The target is a response regulator from Variovorax.

Target sequence: MTTTVYAVGPCPDERKWIESALAQCVDAIVFLDDGAALLARVPTGPGACLLTSADADEAATLKLVRELRRRGATLPVIVLGPHSAFRTAVDIARLDATDFLERPVSVRQLRAAVRRVCFDVK

Starting minibinder sequence: RRIYSEEDLRRESRYLRILFRMIKRAREKGLLSDELLEELEREYDRSLEKFREIYDYVINNNR

This is the structural model for those sequences.
Amino acid sequence: MTTTVYAVGPCPDERKWIESALAQCVDAIVFLDDGAALLARVPTGPGACLLTSADADEAATLKLVRELRRRGATLPVIVLGPHSAFRTAVDIARLDATDFLERPVSVRQLRAAVRRVCFDVK
Amino acid sequence: RRIYSEEDLRRESRYLRILFRMIKRAREKGLLSDELLEELEREYDRSLEKFREIYDYVINNNR
Repeated sequence: MTTTVYAVGPCPDERKWIESALAQCVDAIVFLDDGAALLARVPTGPGACLLTSADADEAATLKLVRELRRRGATLPVIVLGPHSAFRTAVDIARLDATDFLERPVSVRQLRAAVRRVCFDVK
Repeated sequence: RRIYSEEDLRRESRYLRILFRMIKRAREKGLLSDELLEELEREYDRSLEKFREIYDYVINNNR
């Protein structure tokens, strides 16, 4: 099984951190400019997951997850966000988000979340 | 949906886990007002009640 993490929303510094943290944990990391890029080619295979940031643009994050689920996508979703985004985090969790990780996120926490969604997917 | 599936159970279980972590972090870090923390705890209690309902249906497969 090929494990691929699709990332939407991380800033350039966070992208570098994600690359480093997951370097030997997954087979590929695909950074997308926005949710529209993900929606244009929603991954459907096993071993794929979405890693998305719920930063100051919380509405965009919620819209992305809502649209994914509306289309019937079961893609696992891991959300990164500040604690202050708790209401949005609850809404996204209600839309079958697989995990929410509050920043700052340790390498161990990120790896554990990704492994859980990638290894348990059939 | 009127009936529950194993998928519904997994979905609610994940929701409970996320809520629990949020509440735990809020208490540890003091990041939320007492009012917002109480609101989050009420949501957790509602979700737990729903989880029990789903669990009973799915495990027993009886109505």

All structures and binding effects here are computed predictions that would need confirming by experiment.

Design 1 makes the changes R14D and R25Q in the binder's first helix. The starting sequence, which serves as the reference, has no reliable placement on the target, so neither arginine has known contacts. Checked in silico, the pair looks like a downgrade. The new design has no reliable placement either, leaving no contacts to explain the result.

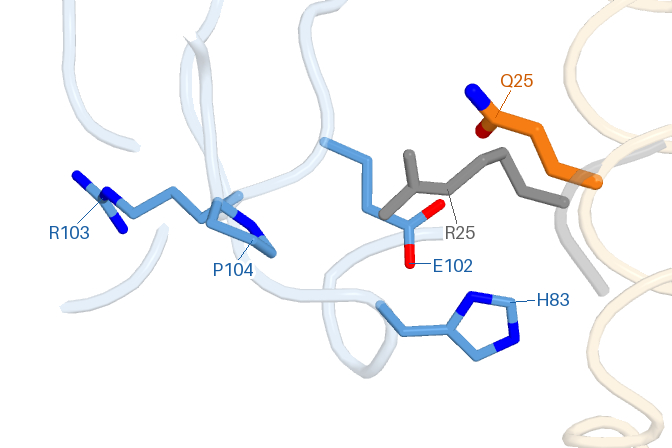
R25Q, with the binder's old side chain in gray, its new one in orange, and target H83, E102, R103 and P104 in blue. Dashes in these pictures mark polar contacts in a single prediction; only those that persist from model to model count as bonds in the text.

Design 2 puts Y15H in the first helix and L40Y in the second, at positions whose partners are likewise unknown. The modelled interface is plausibly less stable, and the starting sequence remains the reference. How the binder sits is still uncertain, and the effects of the two changes cannot be separated.

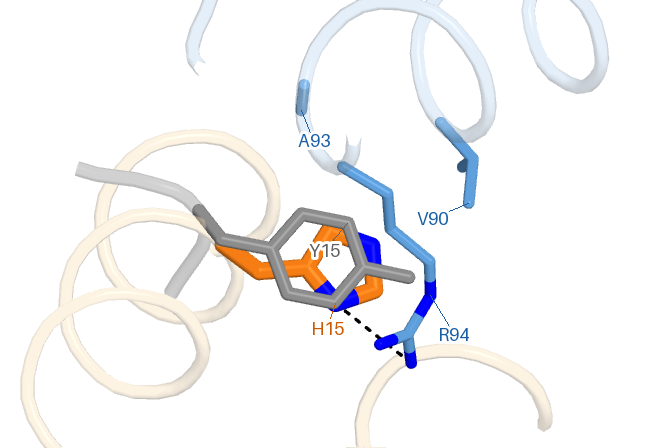
Y15H with target V90, A93 and R94.

Design 3 replaces two first-helix arginines, neither with assignable contacts, through R11Y and R25T. Relative to the reference, predicted binding deteriorates. No trustworthy arrangement emerges to suggest why, and both changes are dropped.

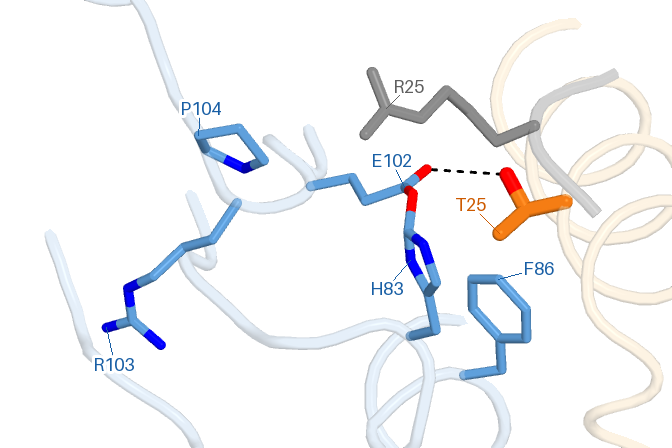
R25T with target H83, F86, E102, R103 and P104.

Design 4 tries I18F and R25A in the first helix, again with no known contacts for the old residues. As far as predicted binding goes, the pair is detrimental and is not kept. The binder's position remains unresolved, as does the cause.

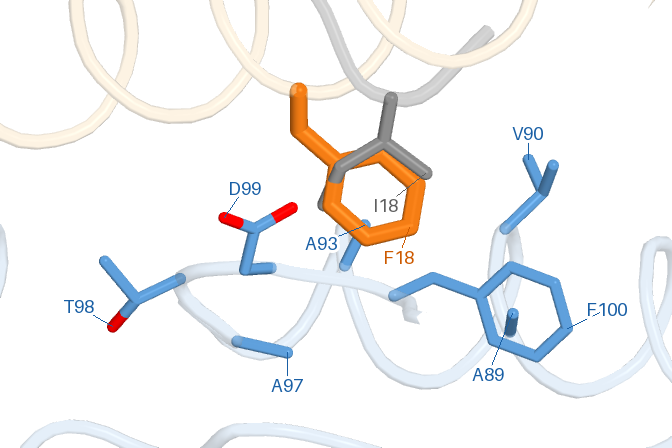
I18F with target residues including A89, A93, D99 and F100.

Design 5 combines R21K in the first helix, L31H in the connecting loop and L36Q in the second helix. None of the old residues has an established partner. Checked in silico, the set looks like an upgrade, and it becomes the reference.

The binder now has a well-defined position. Its K21 forms a salt bridge with target D99, its H31 rests against target H83, and its Q36 lies against target F86. Exchanging two leucines for polar residues may help single out one face for binding, while lysine suits the acidic partner, but no one change can be credited.

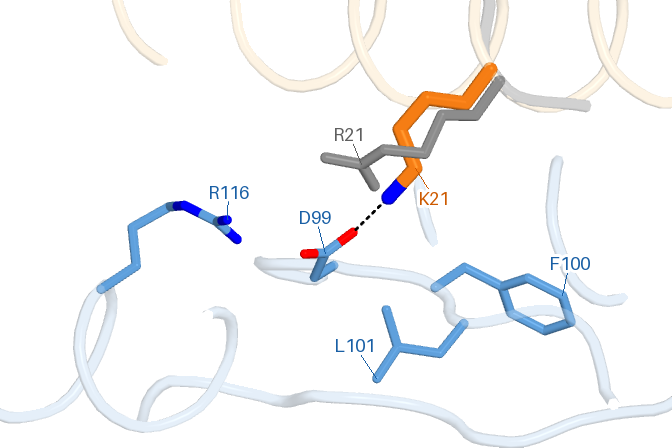
R21K with target D99, F100, L101 and R116.

Design 6 makes Y15F and M22L in the first helix. Binder Y15 contacts target V90, A93 and R94, with a hydrogen bond to R94, while binder M22 touches target F86, A89 and V90. The modelled interface is plausibly more stable, and both changes carry forward.

Binder F15 keeps the same neighbors without the hydrogen bond, which suggests that the ring matters more than the hydroxyl. Binder L22 still meets target A89 and now reaches target F100. A branched hydrophobic side chain may fit well between the target's helix and strand, though its contribution is not isolated.

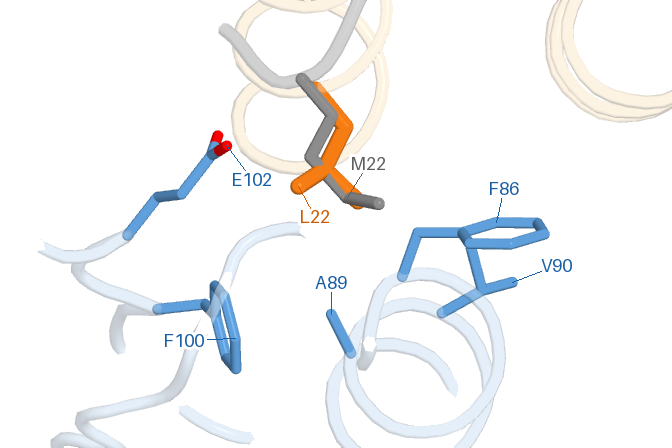
M22L with target F86, A89, V90, F100 and E102.

Design 7 introduces F15E and L40F. Binder F15 covers target V90, A93 and R94, and binder L40 leans on target F86. Relative to the reference, predicted binding deteriorates sharply, so neither change is kept. The binder can no longer be placed with confidence. Glutamate probably makes a poor cover for a largely nonpolar patch, even with an arginine nearby, and a ring at binder position 40 may crowd target F86.

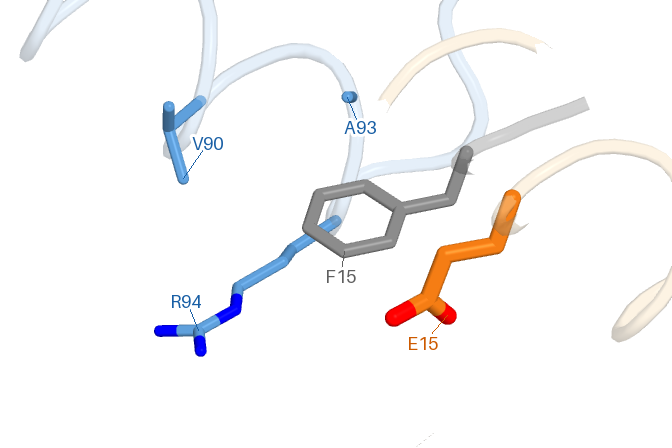
F15E with target V90, A93 and R94.

Design 8 carries R11Q, R17L and R25E along the first helix. Binder R11, R17 and R25 form salt bridges with target D96, D99 and E102, respectively. The latter two arginines also hydrogen-bond to the target backbone at T98 and E102, and binder R17 lies near the like charge of target R116. For binding, the set is computed to be detrimental, and the reference stands.

Binder Q11 still touches target D96 but cannot pair charges with it, binder L17 has no lasting contact, and binder E25 sets a negative charge against target E102. Poorer charge matching along this acidic stretch is the likely cost.

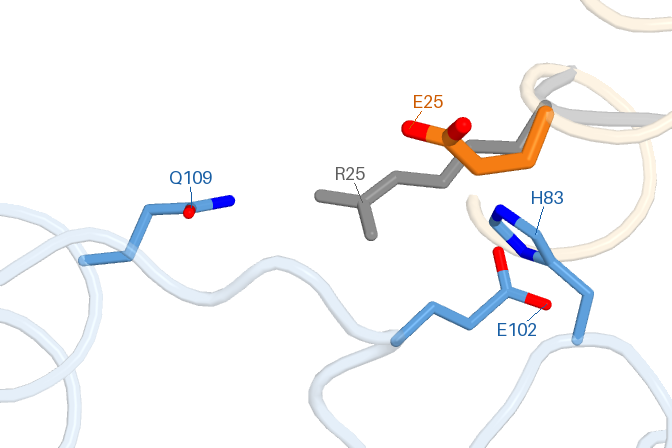
R25E with target H83, E102 and Q109.

Design 9 makes R11A, R14M and L32A. Both first-helix arginines form salt bridges with target D96, while L32 in the binder's loop contacts target F86. Checked in silico, this looks like a major downgrade and is set aside. The binder loses its defined placement, perhaps because charge pairing at one end of the interface and hydrophobic contact at the other are removed together.

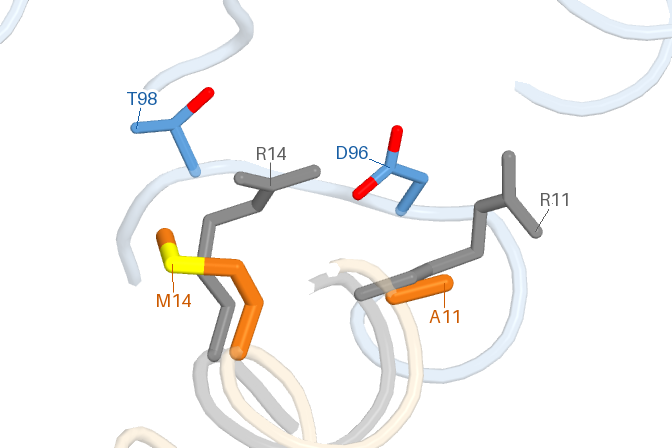
R14M and R11A with target D96 and T98.

Design 10 pairs R14V with E43W. Binder R14 has its salt bridge to target D96, and E43, in the binder's second helix, bridges to target R87 and touches target V90. The modelled interface is plausibly less stable, so the reference holds. With no dependable structure, the new contacts are unknown. Neither replacement can form a salt bridge, and tryptophan may also be too bulky here.

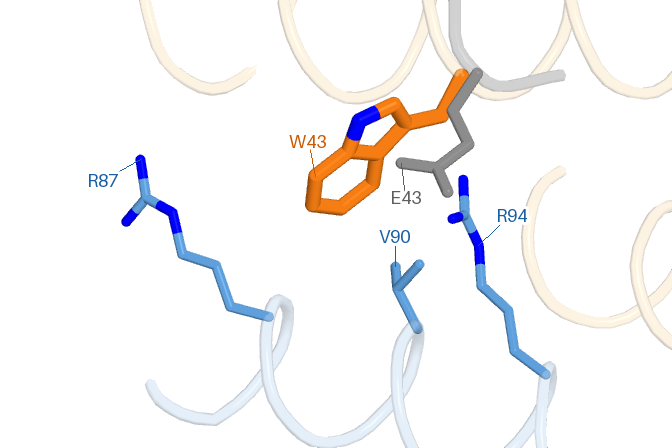
E43W with target R87, V90 and R94.

Design 11 groups R14V, F15W and I18V in the first helix. Binder R14 pairs with target D96, binder F15 lies over target V90, A93 and R94, and binder I18 meets target A93 and D99. Against the reference, predicted binding deteriorates greatly, and the set is discarded. No clear binding arrangement survives. Besides the lost charge, enlarging one side chain and shrinking its neighbor may spoil the fit around target A93.

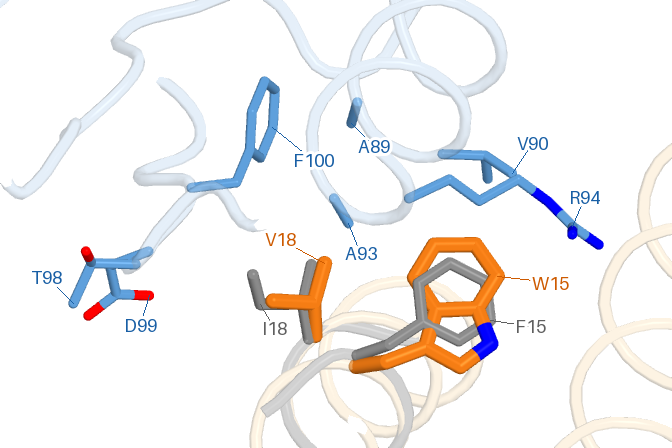
F15W and I18V with target residues including V90, A93, R94 and D99.

Design 12 applies Q36F and L40V to two second-helix residues that both touch target F86. As far as predicted binding goes, the pair is about neutral, and the reference is retained.

Binder F36 contacts target F86 and R87, while binder V40 meets target V90. Elsewhere, binder L22, A26 and K29 gain contacts with target V90, F86 and H83, respectively, and binder E7 is no longer near the like charge of target D96. However, binder F15 loses target V90, and binder E12 loses its salt bridge to target R94. These gains and losses may roughly cancel.

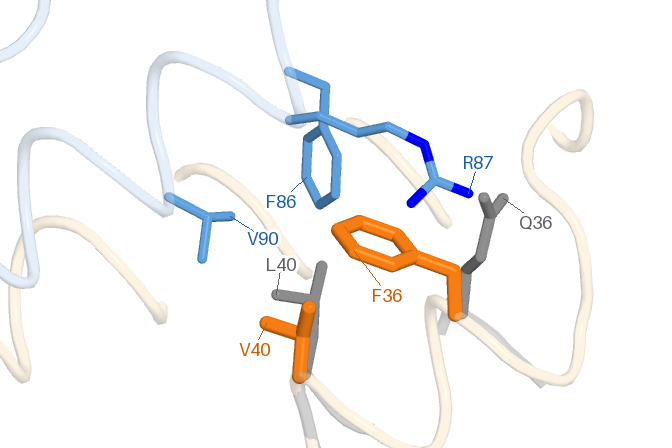
Q36F and L40V with target F86, R87 and V90, the old binder superimposed on the new pose.

Design 13 makes R11D and S47E. Binder R11 lies against target D96 in a salt bridge, and S47, in the binder's second helix, only grazes target R94. Checked in silico, the pair looks like a severe downgrade and is dropped. The binder's placement becomes uncertain. Repulsion between binder D11 and target D96 is a reasonable explanation, although the larger, charged residue at binder position 47 could contribute.

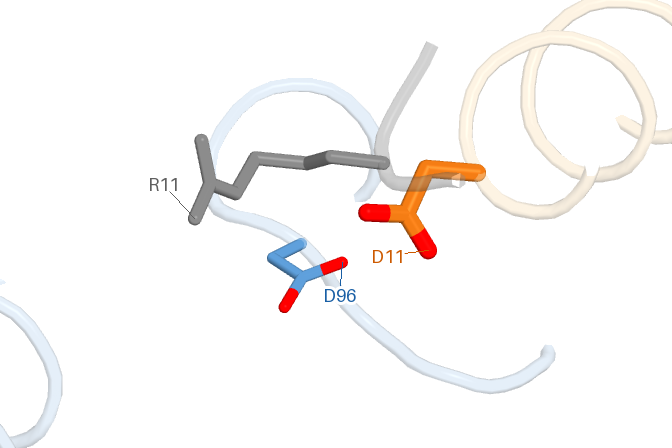
R11D with target D96.

Design 14 tries K21V, L22V and H31T. Binder K21 forms a salt bridge with target D99 and a hydrogen bond to the backbone of target F100. Binder L22 sits against target A89 and F100, and binder H31 against target H83. The computed interface is plausibly less stable, leaving the reference in place.

Binder V21 makes no consistent contact, binder V22 only brushes target F86 and A89, and binder T31 hydrogen-bonds to target H83. The valines seem too short to reach the target's strand, and the loop's hydrogen bond apparently does not compensate.

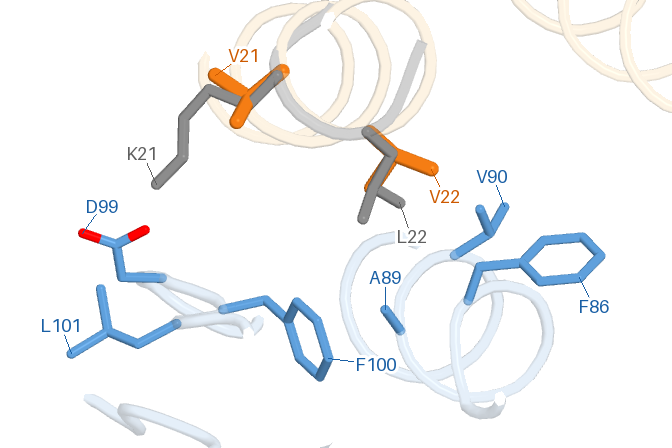
L22V and K21V with target residues including F86, A89, D99 and F100.

Design 15 brings E12Y, R17I and R25K to the first helix. The old residues form salt bridges with target R94, D99 and E102, respectively, and both binder arginines also hydrogen-bond to the target backbone. Relative to the reference, predicted binding deteriorates, and the changes are not kept.

Binder Y12 and I17 have no persistent partners, and binder K25 touches target E102 without a salt bridge. Packing also shifts: binder R14 and L22 gain target T98 and V90, while binder F15 and Q36 lose target V90 and F86. The missing salt bridges are a likely cause. As in design 8, losing binder R17 accompanies a setback, but it is not tested alone.

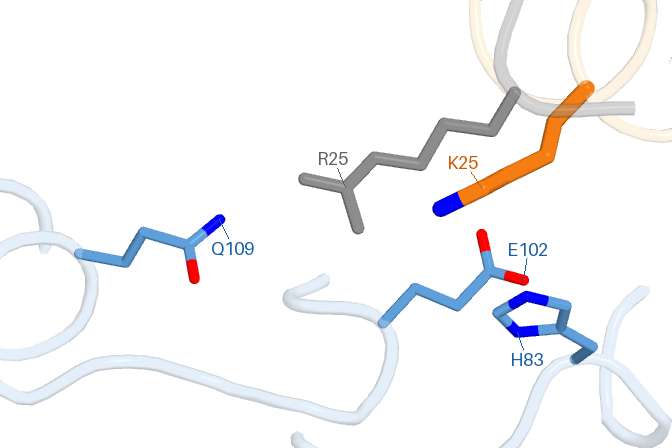
R25K with target H83, E102 and Q109.

Design 16 makes E6I and R25S in the first helix. Binder E6 has no regular contact with the target, whereas binder R25 holds target E102 through packing, a salt bridge and a backbone hydrogen bond. As far as predicted binding goes, the pair is beneficial, and this design becomes the reference.

Binder S25 hydrogen-bonds to target E102, and binder K29 takes over the salt bridge, which may be why the arginine can be spared here. Binder R14 adds contact with target T98. Target R94 loses both its bridge to binder E12 and the nearby like charge of binder K50. An indirect contribution from E6I cannot be excluded.

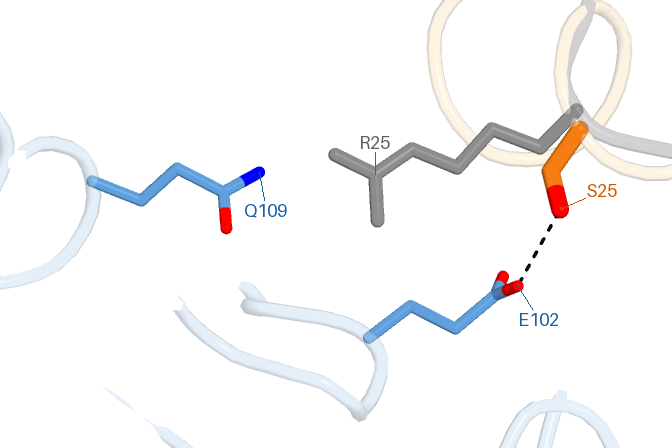
R25S with target E102 and Q109.

Design 17 shortens a side chain in each helix with L19V and S47G. Binder L19 rests on target V90, and binder S47 has no sustained contact in this reference. Checked in silico, the pair looks like an upgrade, and both changes carry forward.

Binder V19 only skims target V90, and binder G47 has no steady partner. Binder E43 picks up contact with target V90. Binder E7 moves clear of the like charge of target D96, although binder R46 comes near that of target R94. Smaller side chains may let the helices settle differently, but the contacts do not clearly explain the gain.

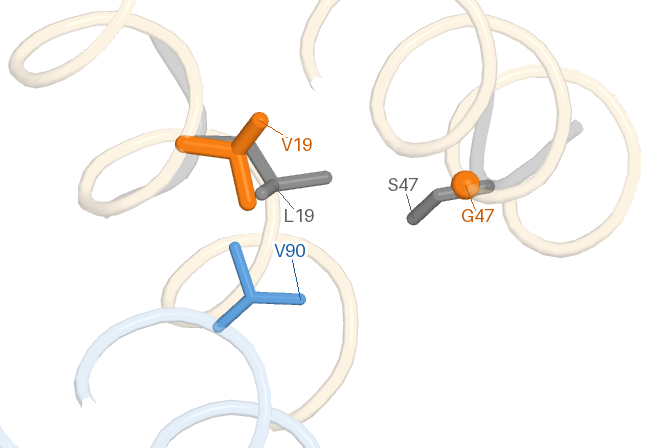
L19V and S47G with target V90.

Design 18 replaces three binder glutamates, with E12Q in the first helix and E35S and E38R in the second. None is in steady contact with the target in the reference. The modelled interface is plausibly more stable, and the changes are kept.

The new residues also lack steady contacts, but binder E39 now lies against target R87, and binder R46 is no longer close to target R94. The benefit is presumably indirect. A more positive binder may better suit the acidic stretch of the site.

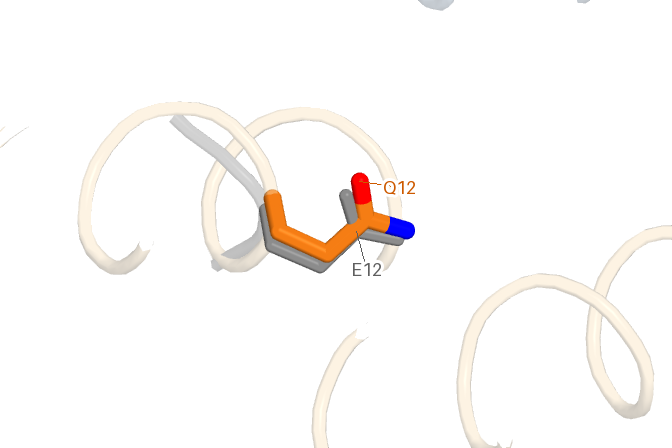
E12Q, with no target residue near enough to be drawn.

Design 18 is the best overall, with a confidently modelled interface and far better predicted binding than the start. It carries E6I, E12Q, Y15F, L19V, R21K, M22L, R25S, L31H, E35S, L36Q, E38R and S47G.

Final sequence: RRIYSIEDLRRQSRFLRIVFKLIKSAREKGHLSDSQLRELEREYDRGLEKFREIYDYVINNNR

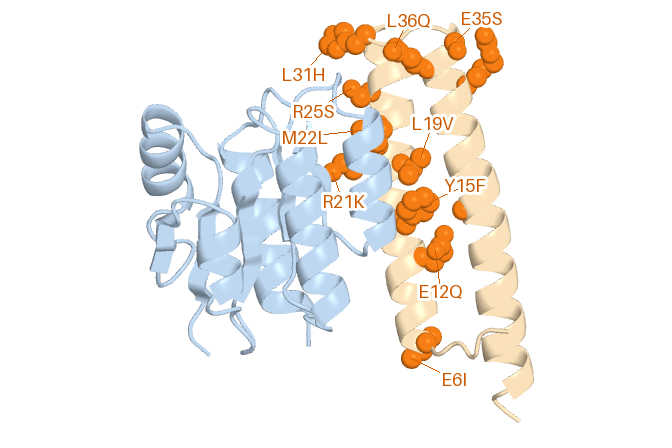
The whole final complex, with the target in pale blue, the binder in pale orange and side chains that differ from the start as orange spheres.

The predictions favor a hydrophobic center flanked by matched charges, though every design changes several residues, so individual preferences remain inferences. In the center, binder F15, I18 and L22 cover the surface around target A89, V90, A93 and F100. This suggests a phenyl ring at binder position 15 and aliphatic side chains larger than valine at 18 and 22. Binder L32, Q36 and L40 gather around target F86, and binder H31 both touches and hydrogen-bonds to target H83. Binder positions 36 and 40 tolerate some joint variation, and small residues are accommodated at 19 and 47.

Along the target's acidic stretch, the predictions favor long, positive side chains: binder R11 and R14 for target D96, binder R17 and K21 for target D99, and binder K29 for target E102, supported by a hydrogen bond from binder S25. The other flank suits negative ones, with binder E39 and E43 pairing with target R87 and R94 in the final model.

The changes to avoid are those that accompany weaker predicted binding: acidic residues facing target D96 or E102, uncharged replacements at binder positions 11, 14, 17, 21 or 43, a charged or oversized residue at 15, valine at 18 or 22, and an aromatic ring at 40.